User: The target is a helix-turn-helix protein from the Terrabacteria group: MLFGDYIRELRKARELTQDQLSNLTGIKKPYISRLENNHDNPPSEELLIRLAEALEVETYELILKAGKVPEDFKNLIIYDPEVYTFLVKKIKQSK

The starting antibody Fv is: VH: EVQLQQSGAELVKPGASVKLSCKASGYTLINDYSHWVKQRPGRGLEWIGRINTNNGKTKYNLKFKSKATLTVDKPSSTAYMQLSSLTSEDSAVYYCARPFGLFLDSFAYWGQGTTLTVSS VL: QAVVTQESALTTSPGETVTLTCRSSTGAISKVLGANWVQEKPRHLFTGLIGGSNNRIPGVPARFSGSLIGNKAALTITGAQTEDEAIYFCALDLKNLNVFGGGTKLTVL

Structure prediction before any mutation:
């Protein structure tokens, strides 16, 4: 399922029109339409945060589904040696 | 691991109010929810509502909208449910539950339940 | 009013495959929301098993799997064990309500 299809199906499951989703998120309806039709790259993290709240999906999950890594995760990897070491260990174990 | 610790059993009289608590420990998520569920013997489970523990936004089952009020104290990671105008129909076990957060789930982790008895 | 229907009881044996079903009265189940499956063991011990269409909650044994077709969700236990004897609830998000089924009592003999 492409990301736009996922967003469209979530919006429908929440019984929201594109106008209603636009009002909840502050994202313009033409952008929501392009997003749902997979015409553009996935939104920025800022917009994904707004979408996650309105569509009642966990924020980190939506960012990851968009093919992006949350800024919080990047910061943990860069600045916490225990996180970095754990991830490297898991990558080595999977090869 | 997420752990949910609920407040102890309550014995109350009809017409009173009660406030039940659910304290979460473990990690927190940005868009995080606490769900409340009612269980009566032979009547299964009823979803009461949920609260976003980070911004306090609520959604209620219409059946419970005048009965239950959900709040959260973010510093203590504690969600609350107040039940008002109690009747014998409110005697039940009440649970809090929360999602894992990666699967659009709602009910991955559960508290131990709080028994409420409404008796005259 | 939406109703979610489950078998009231099922019996299986250790090592057998058993499928529990969960049916919506109001039409198709959302492909993205799917169903939540929850296990109740004695003394009100509730644990989540499955979220979405087929995502095991961390720590849930691999013998548990979910599936979703139309207005039906299913929980399959491949190689049932005696400790799987429990009550199993499904929950569906229908019209922005979480609606629980009546629960299936699974007996493993």
């Amino acid at each position: 399922m492409l990301f736009g299809d996922y967003i469209r199906e979530l919006r429908k499951a929440r019984e929201l029109t594109q106008d209603q989703l636009s009002n909840l998120t502050g994202i313009k309806k033409p952008y929501i339409s392009r997003l749902e039709n997979n015409h553009d790259n996935p939104p920025s993290e800022e917009l994904l945060i707004r979408l996650a709240e309105a569509l009642e999906v966990e924020t980190y999950e939506l960012i990851l589904k968009a093919g992006k890594v949350p800024e919080d995760f990047k910061n943990l990897i860069i600045y916490d040696p225990e996180v970095y070491t754990f991830l490297v260990k898991k990558i080595k174990q999977s090869k | 691991e997420v752990q949910l610790q609920q407040s102890g059993a309550e014995l109350v009289k009809p017409g009173a109010s009660v406030k039940l608590s659910c304290k979460a420990s473990g990690y927190t998520l940005i868009n995080d929810y606490s769900h409340w569920v009612k269980q009566r013997p032979g009547r299964g489970l009823e979803w009461i509502g949920r609260i976003n523990t980070n911004n306090g936004k609520t959604k209620y089952n219409l059946k419970f909208k005048s009965k239950a009020t959900l709040t959260v104290d973010k510093p203590s990671s504690t969600a609350y449910m107040q039940l008002s105008s109690l009747t014998s129909e409110d005697s039940a076990v009440y649970y809090c539950a929360r999602p894992f957060g990666l699967f659009l789930d709602s009910f991955a982790y559960w508290g131990q339940g709080t028994t409420l008895t409404v008796s005259s | 009013q939406a109703v979610v229907t489950q078998e009231s009881a099922l019996t299986t044996s250790p090592g057998e495959t058993v499928t529990l079903t969960c049916r919506s009265s109001t039409g198709a189940i959302s492909k993205v929301l799917g169903a939540n499956w929850v296990q109740e063991k004695p003394r009100h011990l509730f644990t989540g098993l499955i979220g979405g269409s087929n995502n095991r909650i961390p720590g849930v044994p691999a013998r548990f799997s979910g599936s979703l077709i139309g207005n039906k969700a299913a929980l399959t236990i491949t190689g049932a064990q005696t400790e799987d004897e429990a009550i199993y609830f499904c929950a569906l998000d229908l019209k922005n309500l979480n609606v629980f089924g009546g629960g299936t009592k699974l007996t493993v003999l």

Where do they meet?

Model: The heavy chain faces the target's acidic stretch around Glu53, Glu56 and Glu61 and nearby hydrophobic residues, while the light chain lies along target Tyr6 to Glu15. Numbering runs sequentially along each chain. Every structure and outcome here is computed, not measured.

User: The first step pairs heavy p.Arg50Lys with light p.Lys95Asp. Arg50 salt-bridges target Glu56, and Lys95 rests against target Glu15. Keep or toss?

Model: Toss; predicted binding worsens sharply. No reliable pose emerges. Lysine may not reproduce arginine's bridge, or aspartate may repel Glu15.

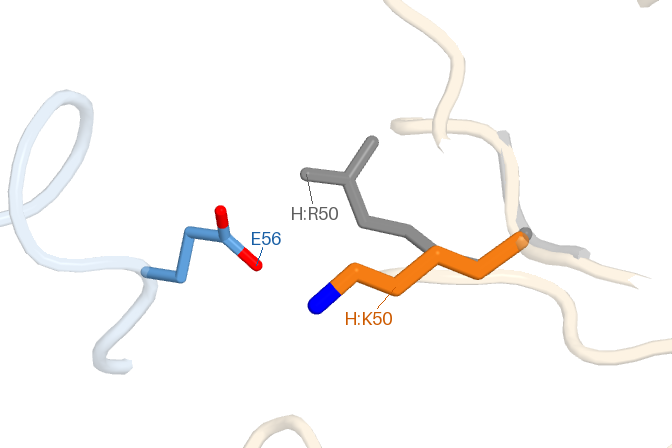
Heavy p.Arg50Lys near target Glu56, overlaid on the earlier pose, with old side chains gray, new ones orange and target residues blue. In every panel, a dashed line is a polar contact in that particular model; only those that persist from model to model count as bonds in the text.

User: Heavy Leu104 touches target Tyr6, Leu10 and Val57, and its backbone hydrogen-bonds to Glu61. Light Val32 touches target Met1, Tyr6, Glu9 and Leu10. Are heavy p.Leu104Asn and light p.Val32Leu bad news?

Model: Yes, predicted binding suffers badly. The antibody cannot be placed confidently. Polar asparagine probably suits that hydrophobic patch poorly, though the larger leucine could contribute.

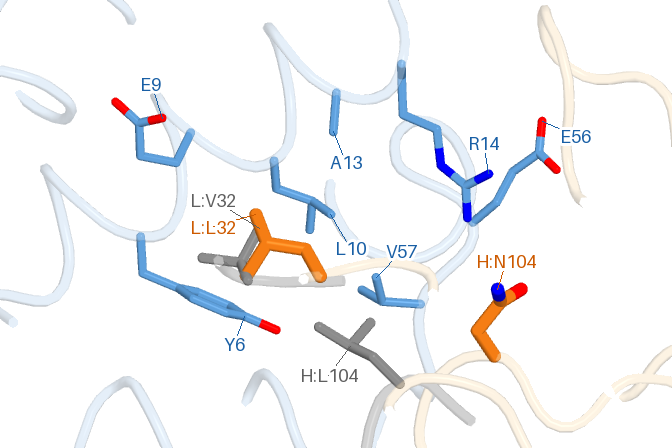
Heavy p.Leu104Asn and light p.Val32Leu near target Tyr6, Leu10 and Val57.

User: Heavy Ser34 has no stable target contact, while light Asp93 salt-bridges target Arg14. Is binding impaired by heavy p.Ser34Met with light p.Asp93Tyr?

Model: Not at all; it's predicted to be enhanced, making this the incumbent, the base for further mutations. Tyr93 lies against Arg14 and hydrogen-bonds to it, while Met34 stays off the target. Heavy Tyr33 gains a hydrogen bond to target Glu56, and heavy Leu102 reaches target Tyr6 and Val57 as Leu104 leaves Tyr6 and Leu10. The loops may be settling differently, through either mutation.

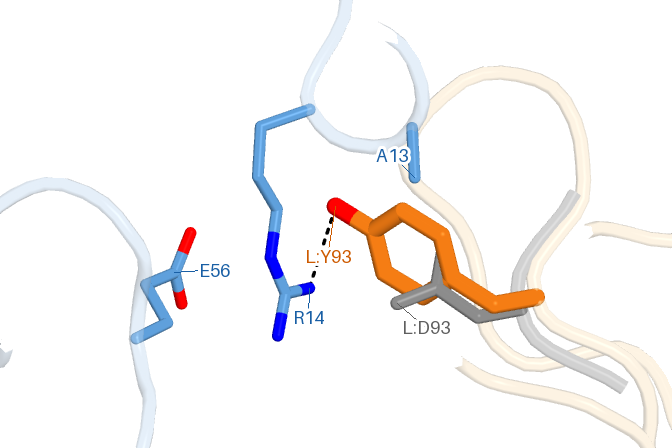
Light p.Asp93Tyr with target Ala13, Arg14 and Glu56.

User: Heavy Asp105 salt-bridges target Arg14 and sits near the like-charged Glu56. Does heavy p.Asp105Glu leave binding intact?

Model: No, it impairs predicted binding. The bridge and the like-charge neighbor remain, but heavy Leu29, Asn31 and Tyr33 lose contacts along target Glu56 to Glu58. The longer side chain may nudge the heavy chain out of position.

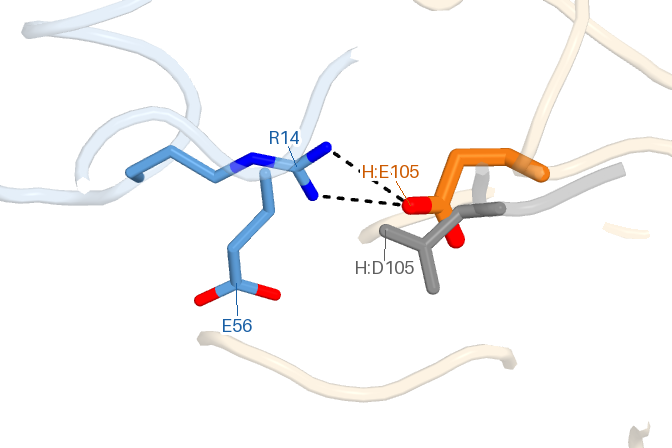
Heavy p.Asp105Glu with target Arg14 and Glu56.

User: Heavy Leu102 touches target Tyr6, Val57, Glu61 and Leu62, and pairs backbones with Glu58. Light Leu97 has no lasting contact. Up, down or flat for heavy p.Leu102Phe with light p.Leu97Gln?

Model: Up, by prediction, and both join the incumbent. Phe102 keeps those contacts and adds target Leu10 and Lys65, although light Tyr93 loses its hydrogen bond to Arg14. The ring plausibly fills the hydrophobic patch better, but Gln97, still off the target, could help indirectly.

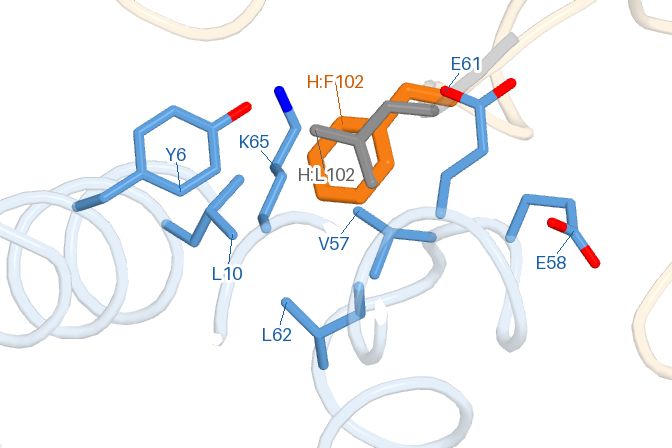
Heavy p.Leu102Phe with target Tyr6, Leu10, Val57, Leu62 and Lys65.

User: Heavy Met34 makes no steady contact. Does reverting it, p.Met34Ser, sacrifice binding strength?

Model: Yes, predicted strength is sacrificed, so methionine stays. Serine makes no contact either, leaving the interface no help in explaining this. Methionine may support the loops from within the antibody.

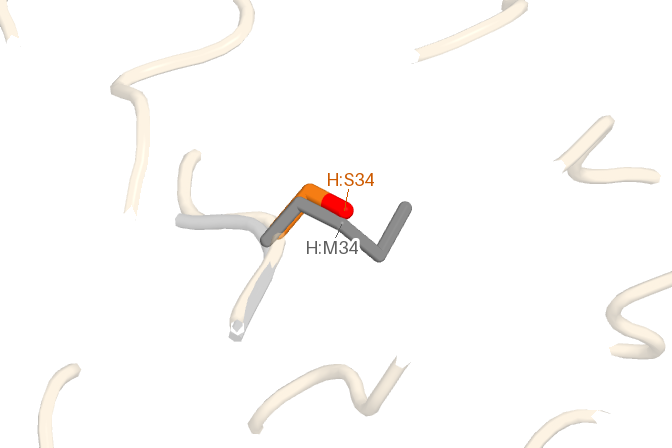
Heavy p.Met34Ser, with no target residue close enough to draw.

User: Heavy Tyr33 touches and hydrogen-bonds to target Glu56, and heavy Phe102 covers the hydrophobic patch. Keep or toss p.Tyr33Lys with p.Phe102Trp?

Model: Toss; modelled binding worsens. Lys33 touches Glu56 without bonding to it, and Trp102 misses target Leu10, Val57 and Leu62. Tryptophan may be too bulky to settle in, though the lost hydrogen bond could matter too.

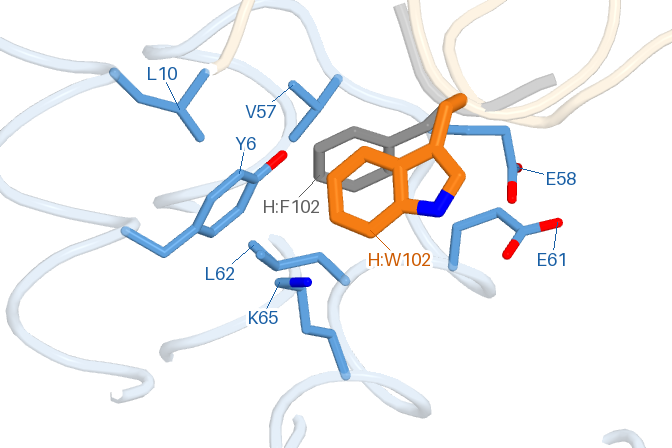
Heavy p.Phe102Trp with target Tyr6, Leu10, Val57 and Leu62.

User: Light Tyr93 leans on target Arg14. Is light p.Tyr93Ser bad news?

Model: No, the prediction is about neutral, and the incumbent stands. Serine hydrogen-bonds to Arg14, so the ring seems dispensable.

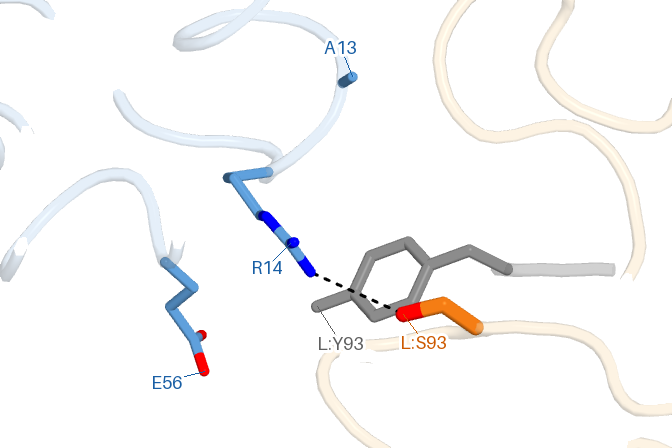
Light p.Tyr93Ser with target Ala13, Arg14 and Glu56.

User: Beside heavy Phe102 on the hydrophobic patch, heavy Leu104 touches target Glu56, Val57 and Glu58, pairing backbones with Glu56. Is binding impaired by p.Phe102Val with p.Leu104Ile?

Model: Yes, severely impaired in the prediction. Val102 keeps only target Glu61 and the Glu58 backbone bond, while Ile104 loses Glu58 and its own backbone bond. Valine is probably too short, and branching near the backbone at either position may distort the loop.

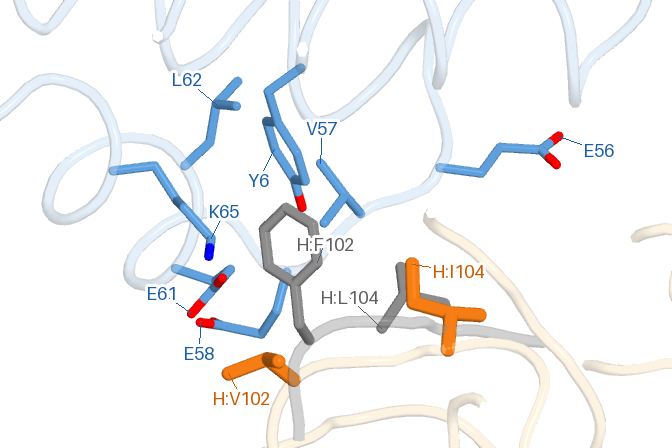
Heavy p.Phe102Val and p.Leu104Ile with target Tyr6, Glu56, Val57, Glu58 and Glu61.

User: Light Leu33 touches target Ala13 and Arg14, and light Tyr93 touches Arg14. Do p.Leu33Met and p.Tyr93His leave binding intact?

Model: Yes, predicted binding is essentially untouched, so the incumbent remains. Met33 keeps leucine's contacts and His93 hydrogen-bonds to Arg14, suggesting both positions tolerate some variety.

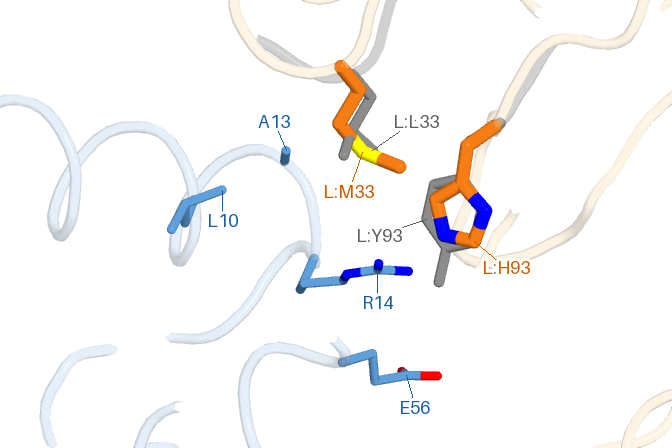
Light p.Leu33Met and p.Tyr93His with target Ala13 and Arg14.

User: Heavy Asn31 hydrogen-bonds to the target's Val57 backbone, and heavy Phe102 spans Tyr6, Leu10, Val57 and Leu62. Up, down or flat for p.Asn31Gln with p.Phe102Asn?

Model: Down, as computed. Gln31 keeps its bond and adds target Ala52 and Glu53, but Asn102 engages only target Glu61, with a hydrogen bond. The new polar contacts probably cannot repay the lost hydrophobic packing.

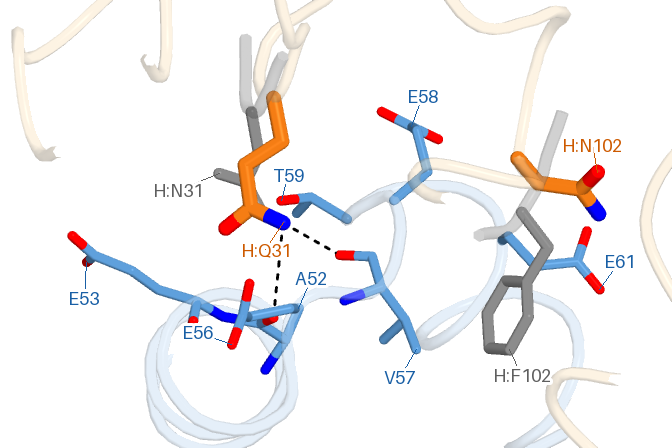
Heavy p.Asn31Gln and p.Phe102Asn with target Ala52, Glu53, Val57 and Glu61.

User: Light Asn98 has no consistent target contact. Does light p.Asn98Lys sacrifice binding strength?

Model: No, predicted strength improves, and this becomes the incumbent. Lys98 also stays off the target, but light Tyr93 gains a hydrogen bond to target Glu56, heavy Lys57 packs against target Glu53, and heavy Asp105 no longer crowds Glu56. The benefit looks indirect, perhaps from loop adjustment or added positive charge facing an acidic site.

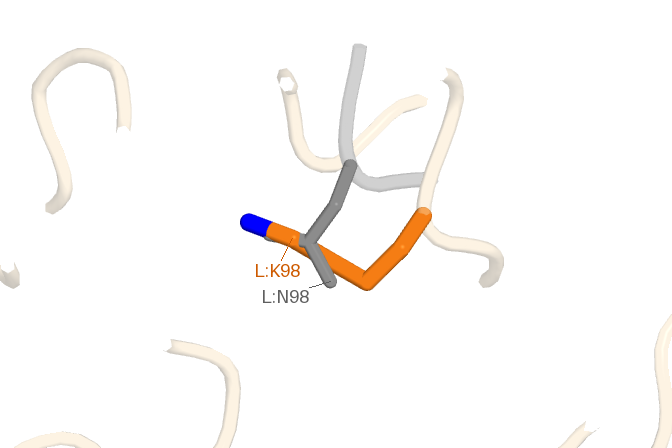
Light p.Asn98Lys, with no target residue close enough to draw.

User: Heavy Asp105 bridges to target Arg14, and light Val32 touches target Glu9 and Ala13. Keep or toss heavy p.Asp105Ala with light p.Val32Tyr?

Model: Toss; expected binding is far worse. Ala105 loses the bridge and only grazes target Glu56, while heavy Lys59 ends up near the like-charged Arg14. Tyr32 lies against target Tyr6, Glu9 and Leu10, which heavy Phe103 leaves. Lost charge pairing and crowding by the ring are both plausible causes.

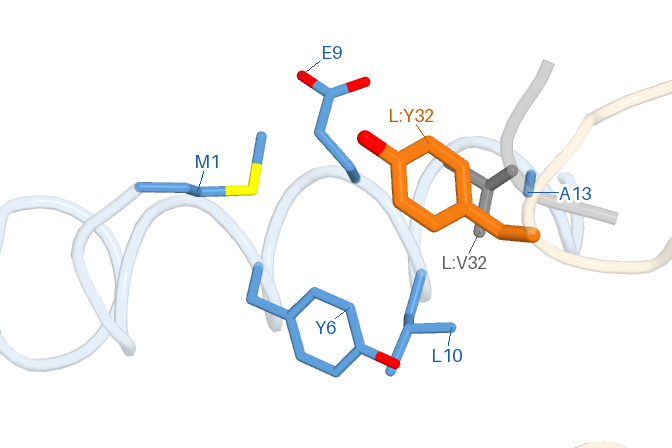
Light p.Val32Tyr with target Tyr6, Glu9, Leu10 and Ala13.

User: Heavy Ile30 rests on target Tyr60, and heavy Phe102 still covers the hydrophobic patch. Are p.Ile30Thr and p.Phe102Leu bad news?

Model: Yes, modelled binding suffers greatly. Thr30 loses Tyr60, and Leu102 gives up target Tyr6, Leu10 and Leu62. Both shed hydrophobic contact, so either could be responsible.

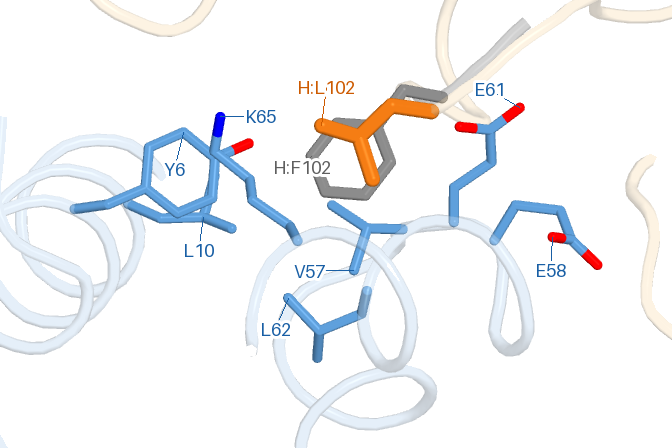
Heavy p.Phe102Leu with target Tyr6, Leu10, Val57 and Leu62.

User: Heavy Arg50 salt-bridges target Glu56, and heavy Leu104 lies along target Glu56 to Glu58. Is binding impaired by p.Arg50Leu with p.Leu104Glu?

Model: Yes, predicted binding is drastically impaired. No trustworthy pose remains. Removing a positive charge and adding a negative one beside these glutamates likely turns attraction into repulsion.

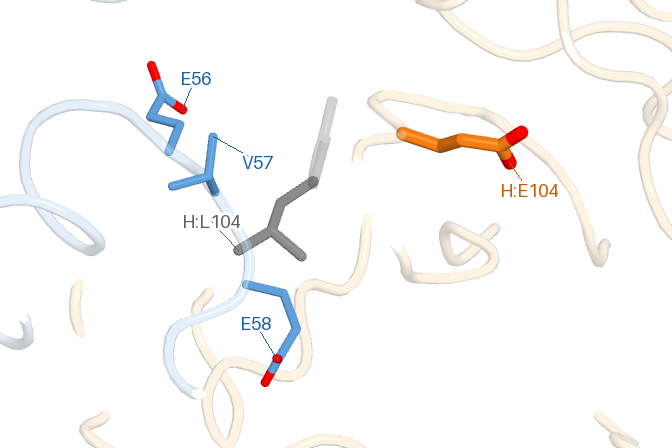
Heavy p.Leu104Glu, overlaid on the earlier pose, with target Glu56, Val57 and Glu58.

User: Heavy Lys59 also salt-bridges target Glu56, the backbone partner of heavy Leu104. Do p.Lys59His and p.Leu104His leave binding intact?

Model: No, they greatly impair predicted binding. His59 offers Glu56 only a hydrogen bond, His104 loses steady contact, and heavy Tyr33 loses its bond to Glu56. Mostly uncharged yet polar, histidine probably replaces neither lysine's charge nor leucine's packing.

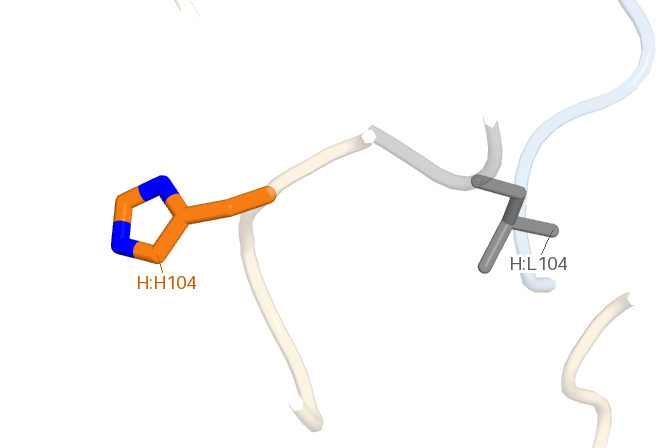
Heavy p.Leu104His, with the old binder overlaid on the new pose and no target residue close enough to draw.

User: Which design comes out best?

Model: The incumbent carrying heavy p.Ser34Met and p.Leu102Phe with light p.Asp93Tyr, p.Leu97Gln and p.Asn98Lys. Its predicted binding is far better than the start's, with a confidently modelled interface: VH: EVQLQQSGAELVKPGASVKLSCKASGYTLINDYMHWVKQRPGRGLEWIGRINTNNGKTKYNLKFKSKATLTVDKPSSTAYMQLSSLTSEDSAVYYCARPFGFFLDSFAYWGQGTTLTVSS VL: QAVVTQESALTTSPGETVTLTCRSSTGAISKVLGANWVQEKPRHLFTGLIGGSNNRIPGVPARFSGSLIGNKAALTITGAQTEDEAIYFCALYLKNQKVFGGGTKLTVL

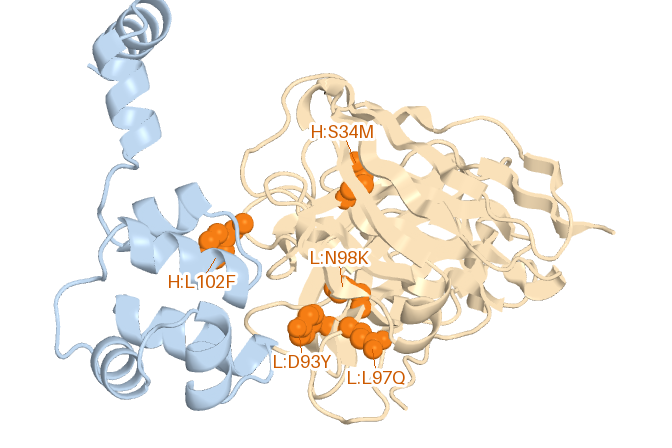
The final complex, target pale blue and binder pale orange, with side chains that differ from the start as orange spheres.

User: What does this target want from a binder?

Model: The predictions favor hydrophobic packing beside matched charges. Heavy Phe102 covers target Tyr6, Leu10, Val57 and Leu62, supported by heavy Phe103 and Leu104, while heavy Ile30 meets target Tyr60. Heavy Arg50, Lys59 and Tyr33 engage target Glu56, heavy Lys57 pairs with target Glu53, and the short, acidic heavy Asp105 bridges to target Arg14.

Light position 93 accepts tyrosine, serine or histidine, and light 33 takes leucine or methionine. Heavy Met34 and light Lys98 are favored without touching the target.

The predictions discourage lengthening heavy Asp105, replacing heavy Phe102 or Leu104, enlarging light Val32, and weakening the positive charges around target Glu56. Apart from the Asp105 result, those warnings come from paired mutations, so individual blame remains uncertain.